User: The target is ammonia monooxygenase: MSGFVRLSPVLERSGDKIFFECPGCQMLHGINVESDAYPRWTWNGSVDRPTFQPSVLVRYPWRLLASGEREQVTCHSFVTDGRIQFLDDCTHALAGQTVDLPELES

The starting nanobody, numbered sequentially along its chain, is: QLQLQESGPGLVKPSETLSLTCTVSGGFVSDGGYDWGWIRQPPGKGLEWIGHIDHSGTTEYNPSLENRVTISVDTSKNQFSLKLSSVTAADTAVYYCARQGYDDDGGVWTLYRGQGTLVTVSS

The two are predicted to dock like this:
Amino acid sequence: MSGFVRLSPVLERSGDKIFFECPGCQMLHGINVESDAYPRWTWNGSVDRPTFQPSVLVRYPWRLLASGEREQVTCHSFVTDGRIQFLDDCTHALAGQTVDLPELES
Amino acid sequence: QLQLQESGPGLVKPSETLSLTCTVSGGFVSDGGYDWGWIRQPPGKGLEWIGHIDHSGTTEYNPSLENRVTISVDTSKNQFSLKLSSVTAADTAVYYCARQGYDDDGGVWTLYRGQGTLVTVSS
Repeated sequence: MSGFVRLSPVLERSGDKIFFECPGCQMLHGINVESDAYPRWTWNGSVDRPTFQPSVLVRYPWRLLASGEREQVTCHSFVTDGRIQFLDDCTHALAGQTVDLPELES
Repeated sequence: QLQLQESGPGLVKPSETLSLTCTVSGGFVSDGGYDWGWIRQPPGKGLEWIGHIDHSGTTEYNPSLENRVTISVDTSKNQFSLKLSSVTAADTAVYYCARQGYDDDGGVWTLYRGQGTLVTVSS
């Protein structure tokens, strides 16, 4: 992945993936909207107020707890009309909340 | 929680080498599931990917920069670094270190970045 093309204040493209900032994970999530590879998301084509289907589920293997044990991080959301709705199974502070997609850093 | 902290000089003279270090906490640069990379954003422009290095020391660089870029990893210090040689004013940007790779299920590419550090190239 060698470069990003800014599509809007909230979306960037790199290769066959669309990237948005997840305020719950505080990181970019890139999802496949073009290639035949699985999984593939349906995108409404709006760069300013994107809708992606189905939900975006991100799991990664650890977060170090104060005890020294690792924890699975889960971020589960729906992106609809430029807003991100976090489901209750998220392990971050925005679980159960809906917020606007943040603007990418400019 | 994973934290990435950039460190290095904020001002670099033209023709010199920009040198930054990223210190990783809450995770490990030796993690074989992720690549460790550098991204920059010039003022008023989009993000530009510089390159990354994996746990084995294998690198991939942006072709437009590859002749000037070296990324290295020090697993004993849990750090990775960027050197960008022969800088000009066009290299002025906010530089971010980042962890990147697919999540456990392989569906979502994740890119977790640090807070960024402004490096100004100026005489």

Model: All structures and outcomes here are computed predictions, not laboratory measurements.

User: What does threonine in place of the binder's Leu111 do?

Model: It makes a far poorer predicted binder. Leu111, in CDR3, lies against target Leu28, and their backbones share a hydrogen bond. The variant cannot be placed reliably, perhaps because smaller, polar threonine covers that hydrophobic spot badly.

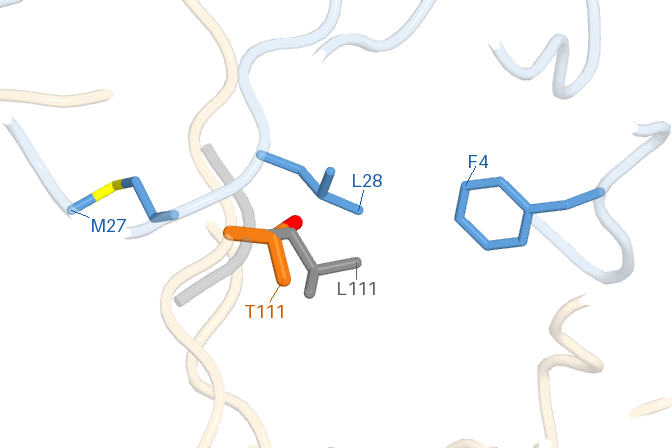
Threonine (orange) in place of Leu111 (gray), overlaid on the earlier pose, with target Phe4, Met27 and Leu28 in blue. These views use one predicted model apiece and draw its polar contacts as dashes; the description keeps to bonds found in a majority of the models.

User: What about valine in place of Glu60, tryptophan in place of Asp103, proline in place of Asp105 and tyrosine in place of Leu111?

Model: Together they are predicted to destabilize the complex severely. Glu60, in CDR2, only grazes target Met1, but Asp103 hydrogen-bonds to target Arg59, Asp105 forms a salt bridge with it, and Leu111 meets target Leu28. No dependable arrangement emerges, and no single substitution can be blamed.

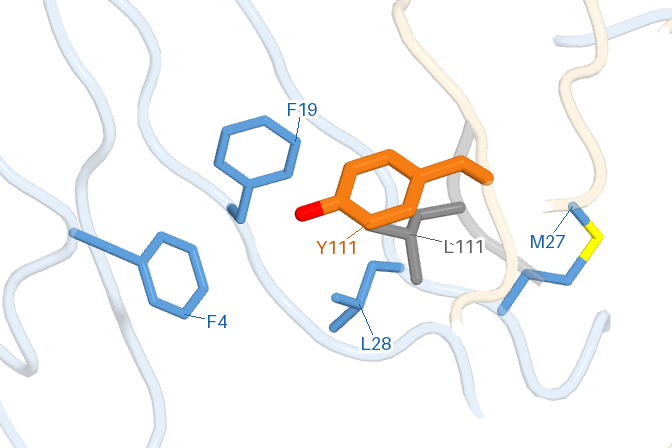
Tyrosine in place of Leu111, near target Phe4, Phe19, Met27 and Leu28.

User: And leucine in place of Arg99, tryptophan in place of both Tyr102 and Asp103, and arginine in place of Leu111?

Model: This is a much poorer predicted binder than the start. The substitutions alter CDR3 residues that engage target Lys17, Arg59 and Leu28. Added bulk, or a charge beside Leu28, could be responsible, but the new contacts are uncertain.

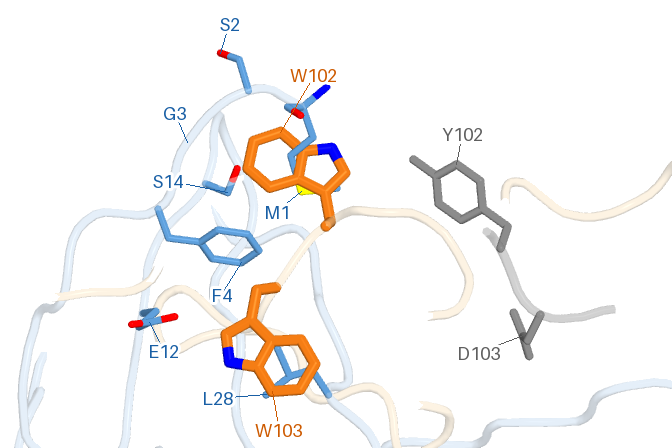
Tryptophans in place of Tyr102 and Asp103, overlaid on the earlier pose, with target residues including Met1, Phe4 and Glu12.

User: How does phenylalanine in place of Gly101 fare?

Model: It is predicted to stabilize the complex greatly, and the variant becomes the reference. Glycine has no lasting contact here in CDR3, whereas the ring rests on target Tyr60 and Pro61. Binder Thr110 also gains target Val58 and Tyr60. Burying this nonpolar surface apparently outweighs binder Tyr102 and Asp103 losing target Lys17 and Val58, respectively.

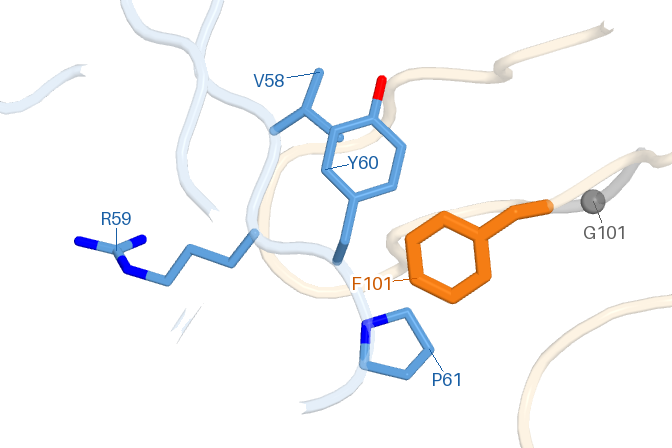
Phenylalanine in place of Gly101, beside target Val58 through Pro61.

User: What happens with glutamine in place of Asp103?

Model: The result is a poorer predicted binder than the reference. Glutamine keeps the hydrogen bond to target Arg59's backbone, adds another to Leu57's and touches Val58. These gains do not explain the decline.

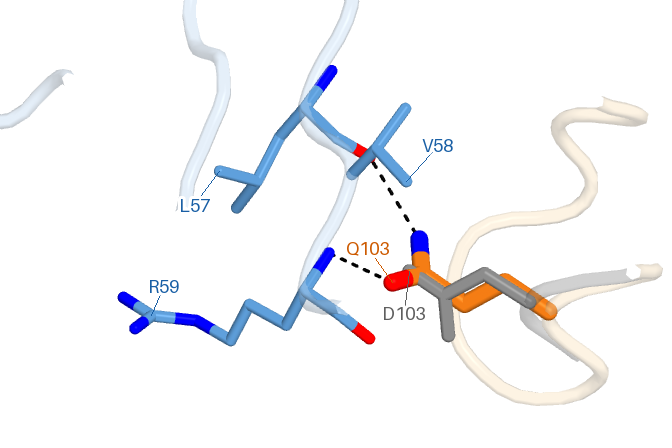
Glutamine in place of Asp103, with target Leu57, Val58 and Arg59.

User: And tryptophan in place of Val108?

Model: That is predicted to destabilize the complex strongly. This CDR3 valine nestles among target His29, Ile31, Trp41, Val56 and Val58. Tryptophan is probably too large for the pocket, and the variant finds no convincing position.

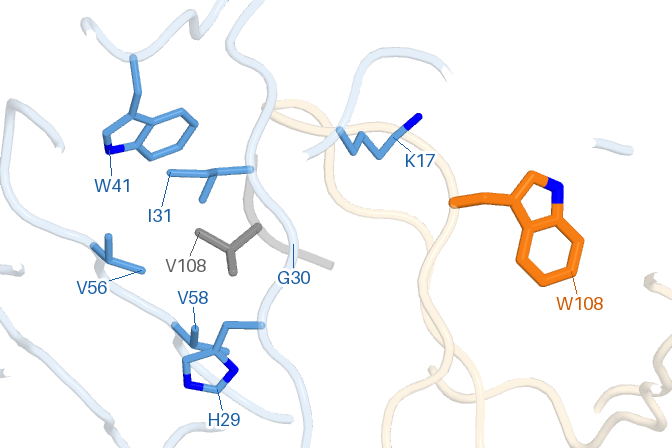
Tryptophan in place of Val108, overlaid on the earlier pose, among target His29, Ile31, Trp41, Val56 and Val58.

User: What about serine in place of both Asp103 and Gly106, glycine in place of Val108 and methionine in place of Tyr112?

Model: The combination is a far poorer predicted binder, with no trustworthy placement. Emptying the pocket that Val108 fills is a plausible cause, though the trial also changes the binder's partners for target Arg59 and Met27.

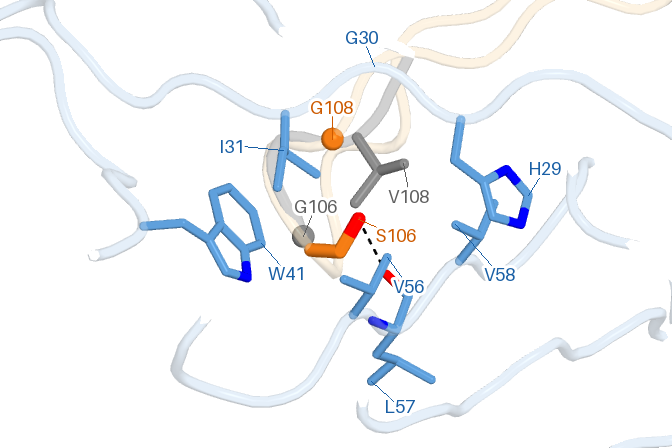
Glycine in place of Val108 and serine in place of Gly106, near target His29, Trp41 and Val56 through Val58.

User: What does valine in place of Gly107 do?

Model: It is predicted to destabilize the complex sharply. This CDR3 glycine just brushes target Gly30, Pro39 and Trp41. Valine's contacts are unresolved, but the loop may need glycine's small size or backbone freedom.

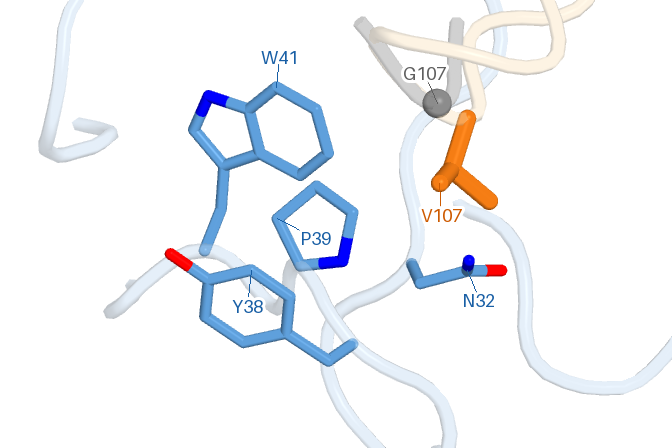
Valine in place of Gly107, near target Asn32, Tyr38, Pro39 and Trp41.

User: How about isoleucine in place of Tyr34, in CDR1?

Model: Predicted binding is about the same, so the reference stays. Either side chain leans on target Pro61, suggesting that this contact needs no aromatic ring.

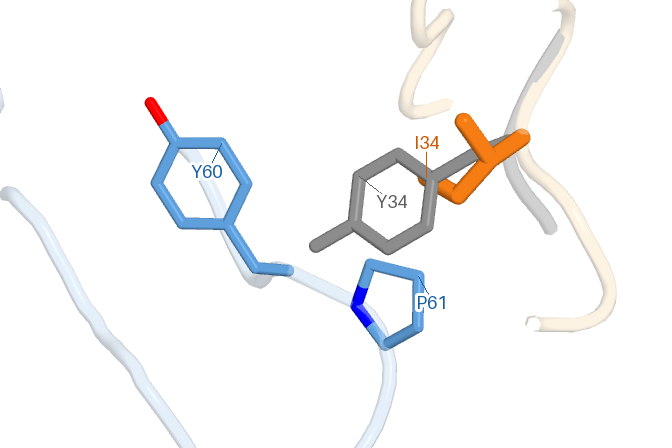
Isoleucine in place of Tyr34, beside target Tyr60 and Pro61.

User: And alanine in place of Phe101?

Model: Alanine gives a much poorer predicted binder, whose position on the target is unclear. A methyl group presumably cannot cover target Tyr60 and Pro61 as the ring does.

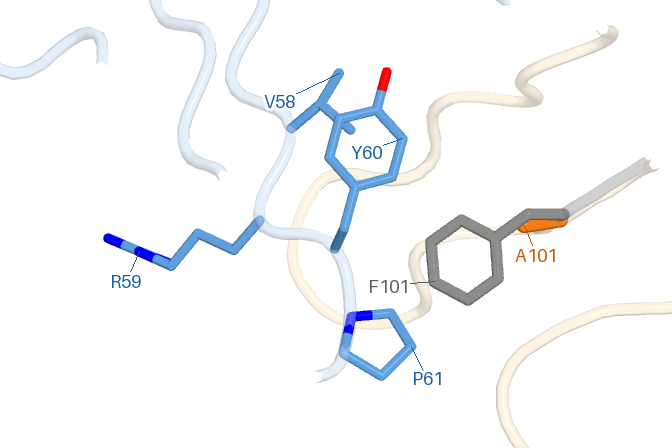
Alanine in place of Phe101, with target Val58 through Pro61.

User: What comes of alanine in place of Gly33, glutamine in place of Arg99, histidine in place of Phe101 and asparagine in place of Asp103?

Model: The set is predicted to destabilize the complex greatly. Histidine loses phenylalanine's hold on target Tyr60 and Pro61, and binder Tyr34 also leaves Pro61. Asn103 keeps the hydrogen bond to target Arg59, while Ala33 and Gln99 make no persistent contact. The more polar ring is a likely contributor, though its effect is not isolated.

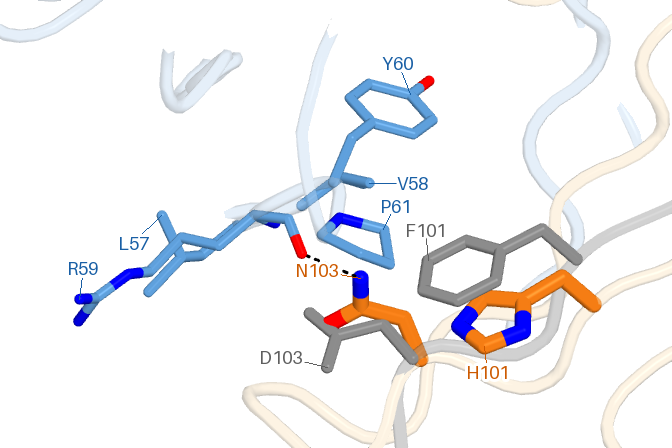
Asparagine in place of Asp103 and histidine in place of Phe101, along target Leu57 through Pro61.

User: What about glutamine in place of Tyr112?

Model: This variant is a better predicted binder and becomes the reference. Both side chains touch target Met27 from the end of CDR3. Elsewhere, binder Tyr34 gains target Tyr60 and binder Phe101 gains target Arg59, so the benefit may be indirect.

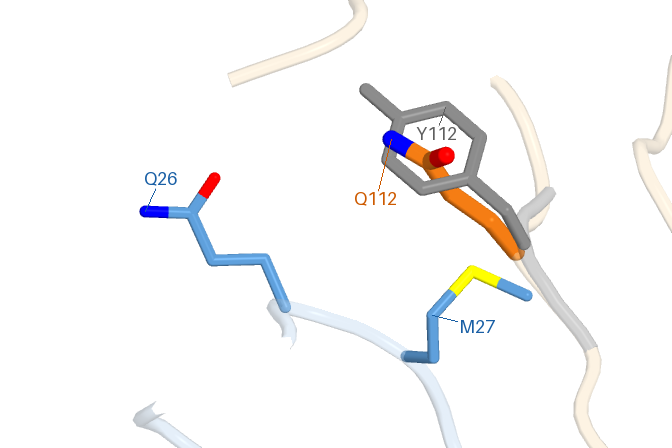
Glutamine in place of Tyr112, beside target Gln26 and Met27.

User: And alanine in place of Gly32, glutamine in place of Tyr34, serine in place of Asp103 and tyrosine in place of Gly106?

Model: They yield a poorer predicted binder. Tyr106 reaches target Leu57 and Arg59, but binder position 34 lets go of target Tyr60 and Pro61, and Ser103 loses the hydrogen bond to target Arg59. Ala32 stays marginal. The losses may outweigh the gain.

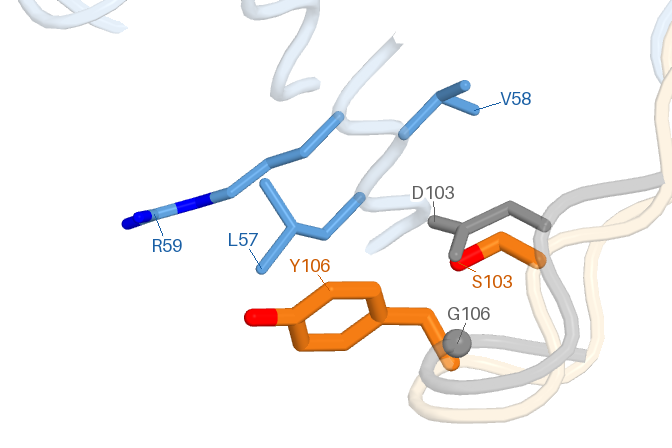
Tyrosine in place of Gly106 and serine in place of Asp103, with target Leu57 through Arg59.

User: How does leucine in place of Gln100 fare?

Model: It is predicted to destabilize the complex. Neither residue holds a contact with the target here, but binder Tyr34 loses target Tyr60 and binder Phe101 loses target Arg59, possibly through a shift in CDR3.

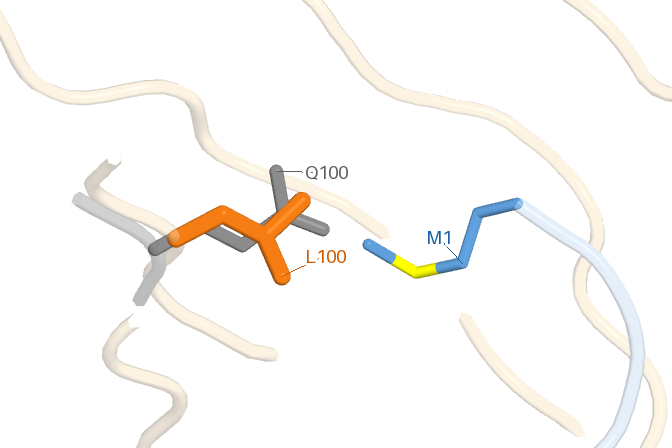
Leucine in place of Gln100, with target Met1.

User: What about valine in place of Gly32, leucine in place of Gln100, threonine in place of Gly106 and tyrosine in place of Gln112?

Model: Together they are predicted to stabilize the complex, and all enter the reference. Thr106 rests against target Leu57 and hydrogen-bonds to its backbone, where glycine only skims it. Leu100 now reaches target Met1, Val32 remains peripheral, and Tyr112 keeps target Met27. Since Leu100 and Tyr112 each fare worse than glutamine in single comparisons, Thr106 is a plausible contributor, but no trial isolates it.

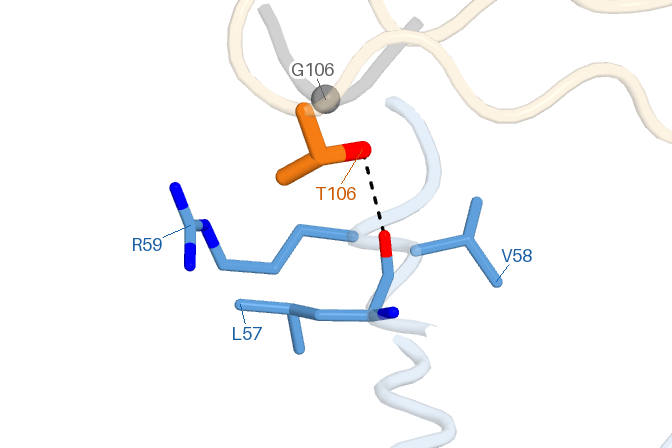
Threonine in place of Gly106, beside target Leu57, Val58 and Arg59.

User: What does valine in place of Phe101 do?

Model: It makes a far poorer predicted binder. Phenylalanine now spans target Val58, Tyr60 and Pro61, whereas valine reaches only Tyr60, and binder Thr110 loses target Val58. Valine seems too short.

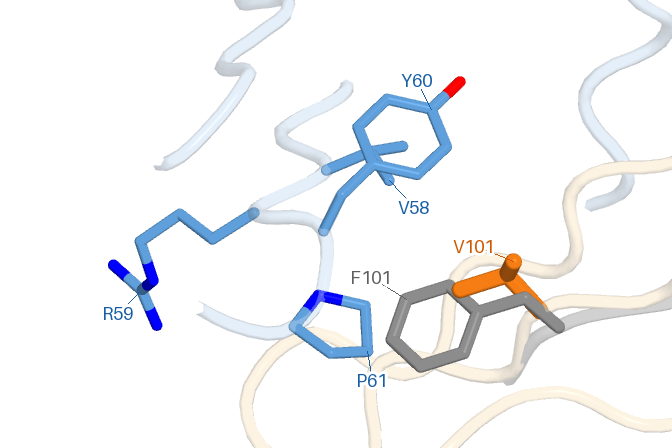
Valine in place of Phe101, near target Val58 through Pro61.

User: And leucine in place of Phe101?

Model: Leucine is also predicted to destabilize the complex greatly. It retains target Tyr60 and Pro61, but both it and binder Thr110 lose target Val58. Hydrophobicity alone appears insufficient, and the ring's broad, flat shape probably matters.

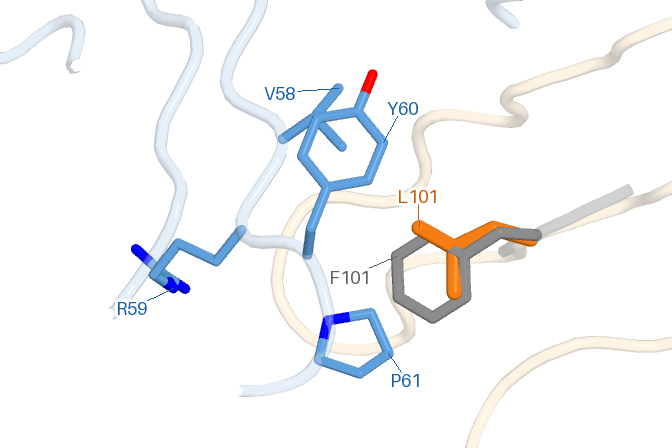
Leucine in place of Phe101, near target Val58 through Pro61.

User: How about glutamate in place of Trp109?

Model: Predicted binding is essentially unchanged, and the reference keeps tryptophan. At this CDR3 position, glutamate preserves the contact with target Phe19 and the backbone hydrogen bond with Gly30. Its salt bridge to target Lys17 may compensate for the lost ring.

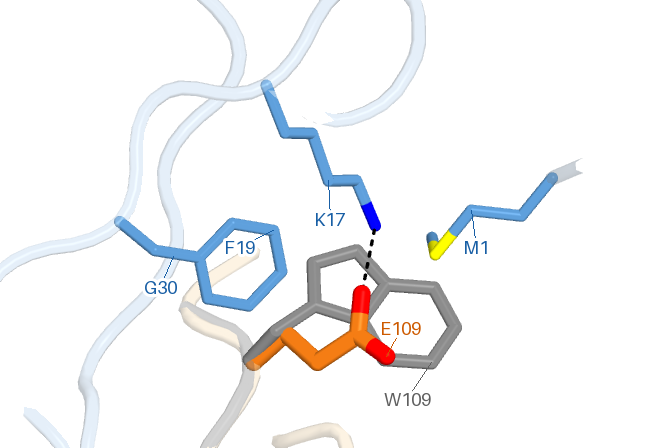
Glutamate in place of Trp109, with target Met1, Lys17, Phe19 and Gly30.

User: Which design comes out best overall?

Model: The current reference, a far better predicted binder than the start, which carries the substituted residues Val32, Leu100, Phe101 and Thr106: QLQLQESGPGLVKPSETLSLTCTVSGGFVSDVGYDWGWIRQPPGKGLEWIGHIDHSGTTEYNPSLENRVTISVDTSKNQFSLKLSSVTAADTAVYYCARLFYDDDTGVWTLYRGQGTLVTVSS

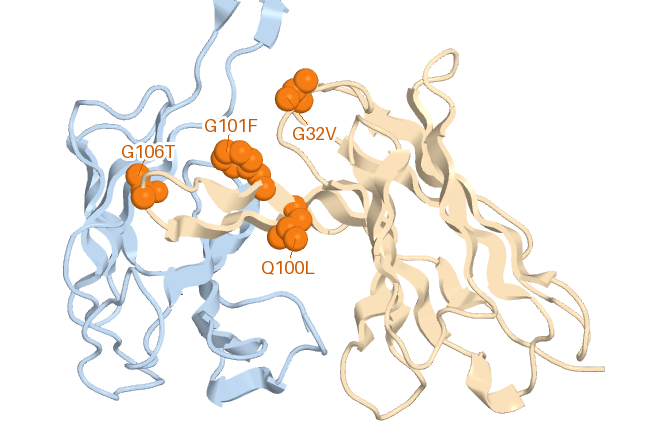
The whole final complex, with the target pale blue, the binder pale orange and side chains differing from the start as orange spheres.

User: What does this target want from a binder?

Model: The predictions favor an interface carried by CDR3, with phenylalanine at 101 covering target Val58, Tyr60 and Pro61, compact valine at 108 in the pocket by target Trp41, and leucine at 111 against target Leu28. They also favor glycine at 107 and aspartate at 103, while threonine at 106 has support only in combination.

Binder positions 109 and 111 pair with the target's backbone, and 109 accepts either tryptophan or glutamate. Position 34 tolerates isoleucine, and glutamine outperforms tyrosine at 112 when changed alone. The predictions argue against small or aliphatic residues at 101, added bulk at 107 or 108, and a small polar side chain at 111.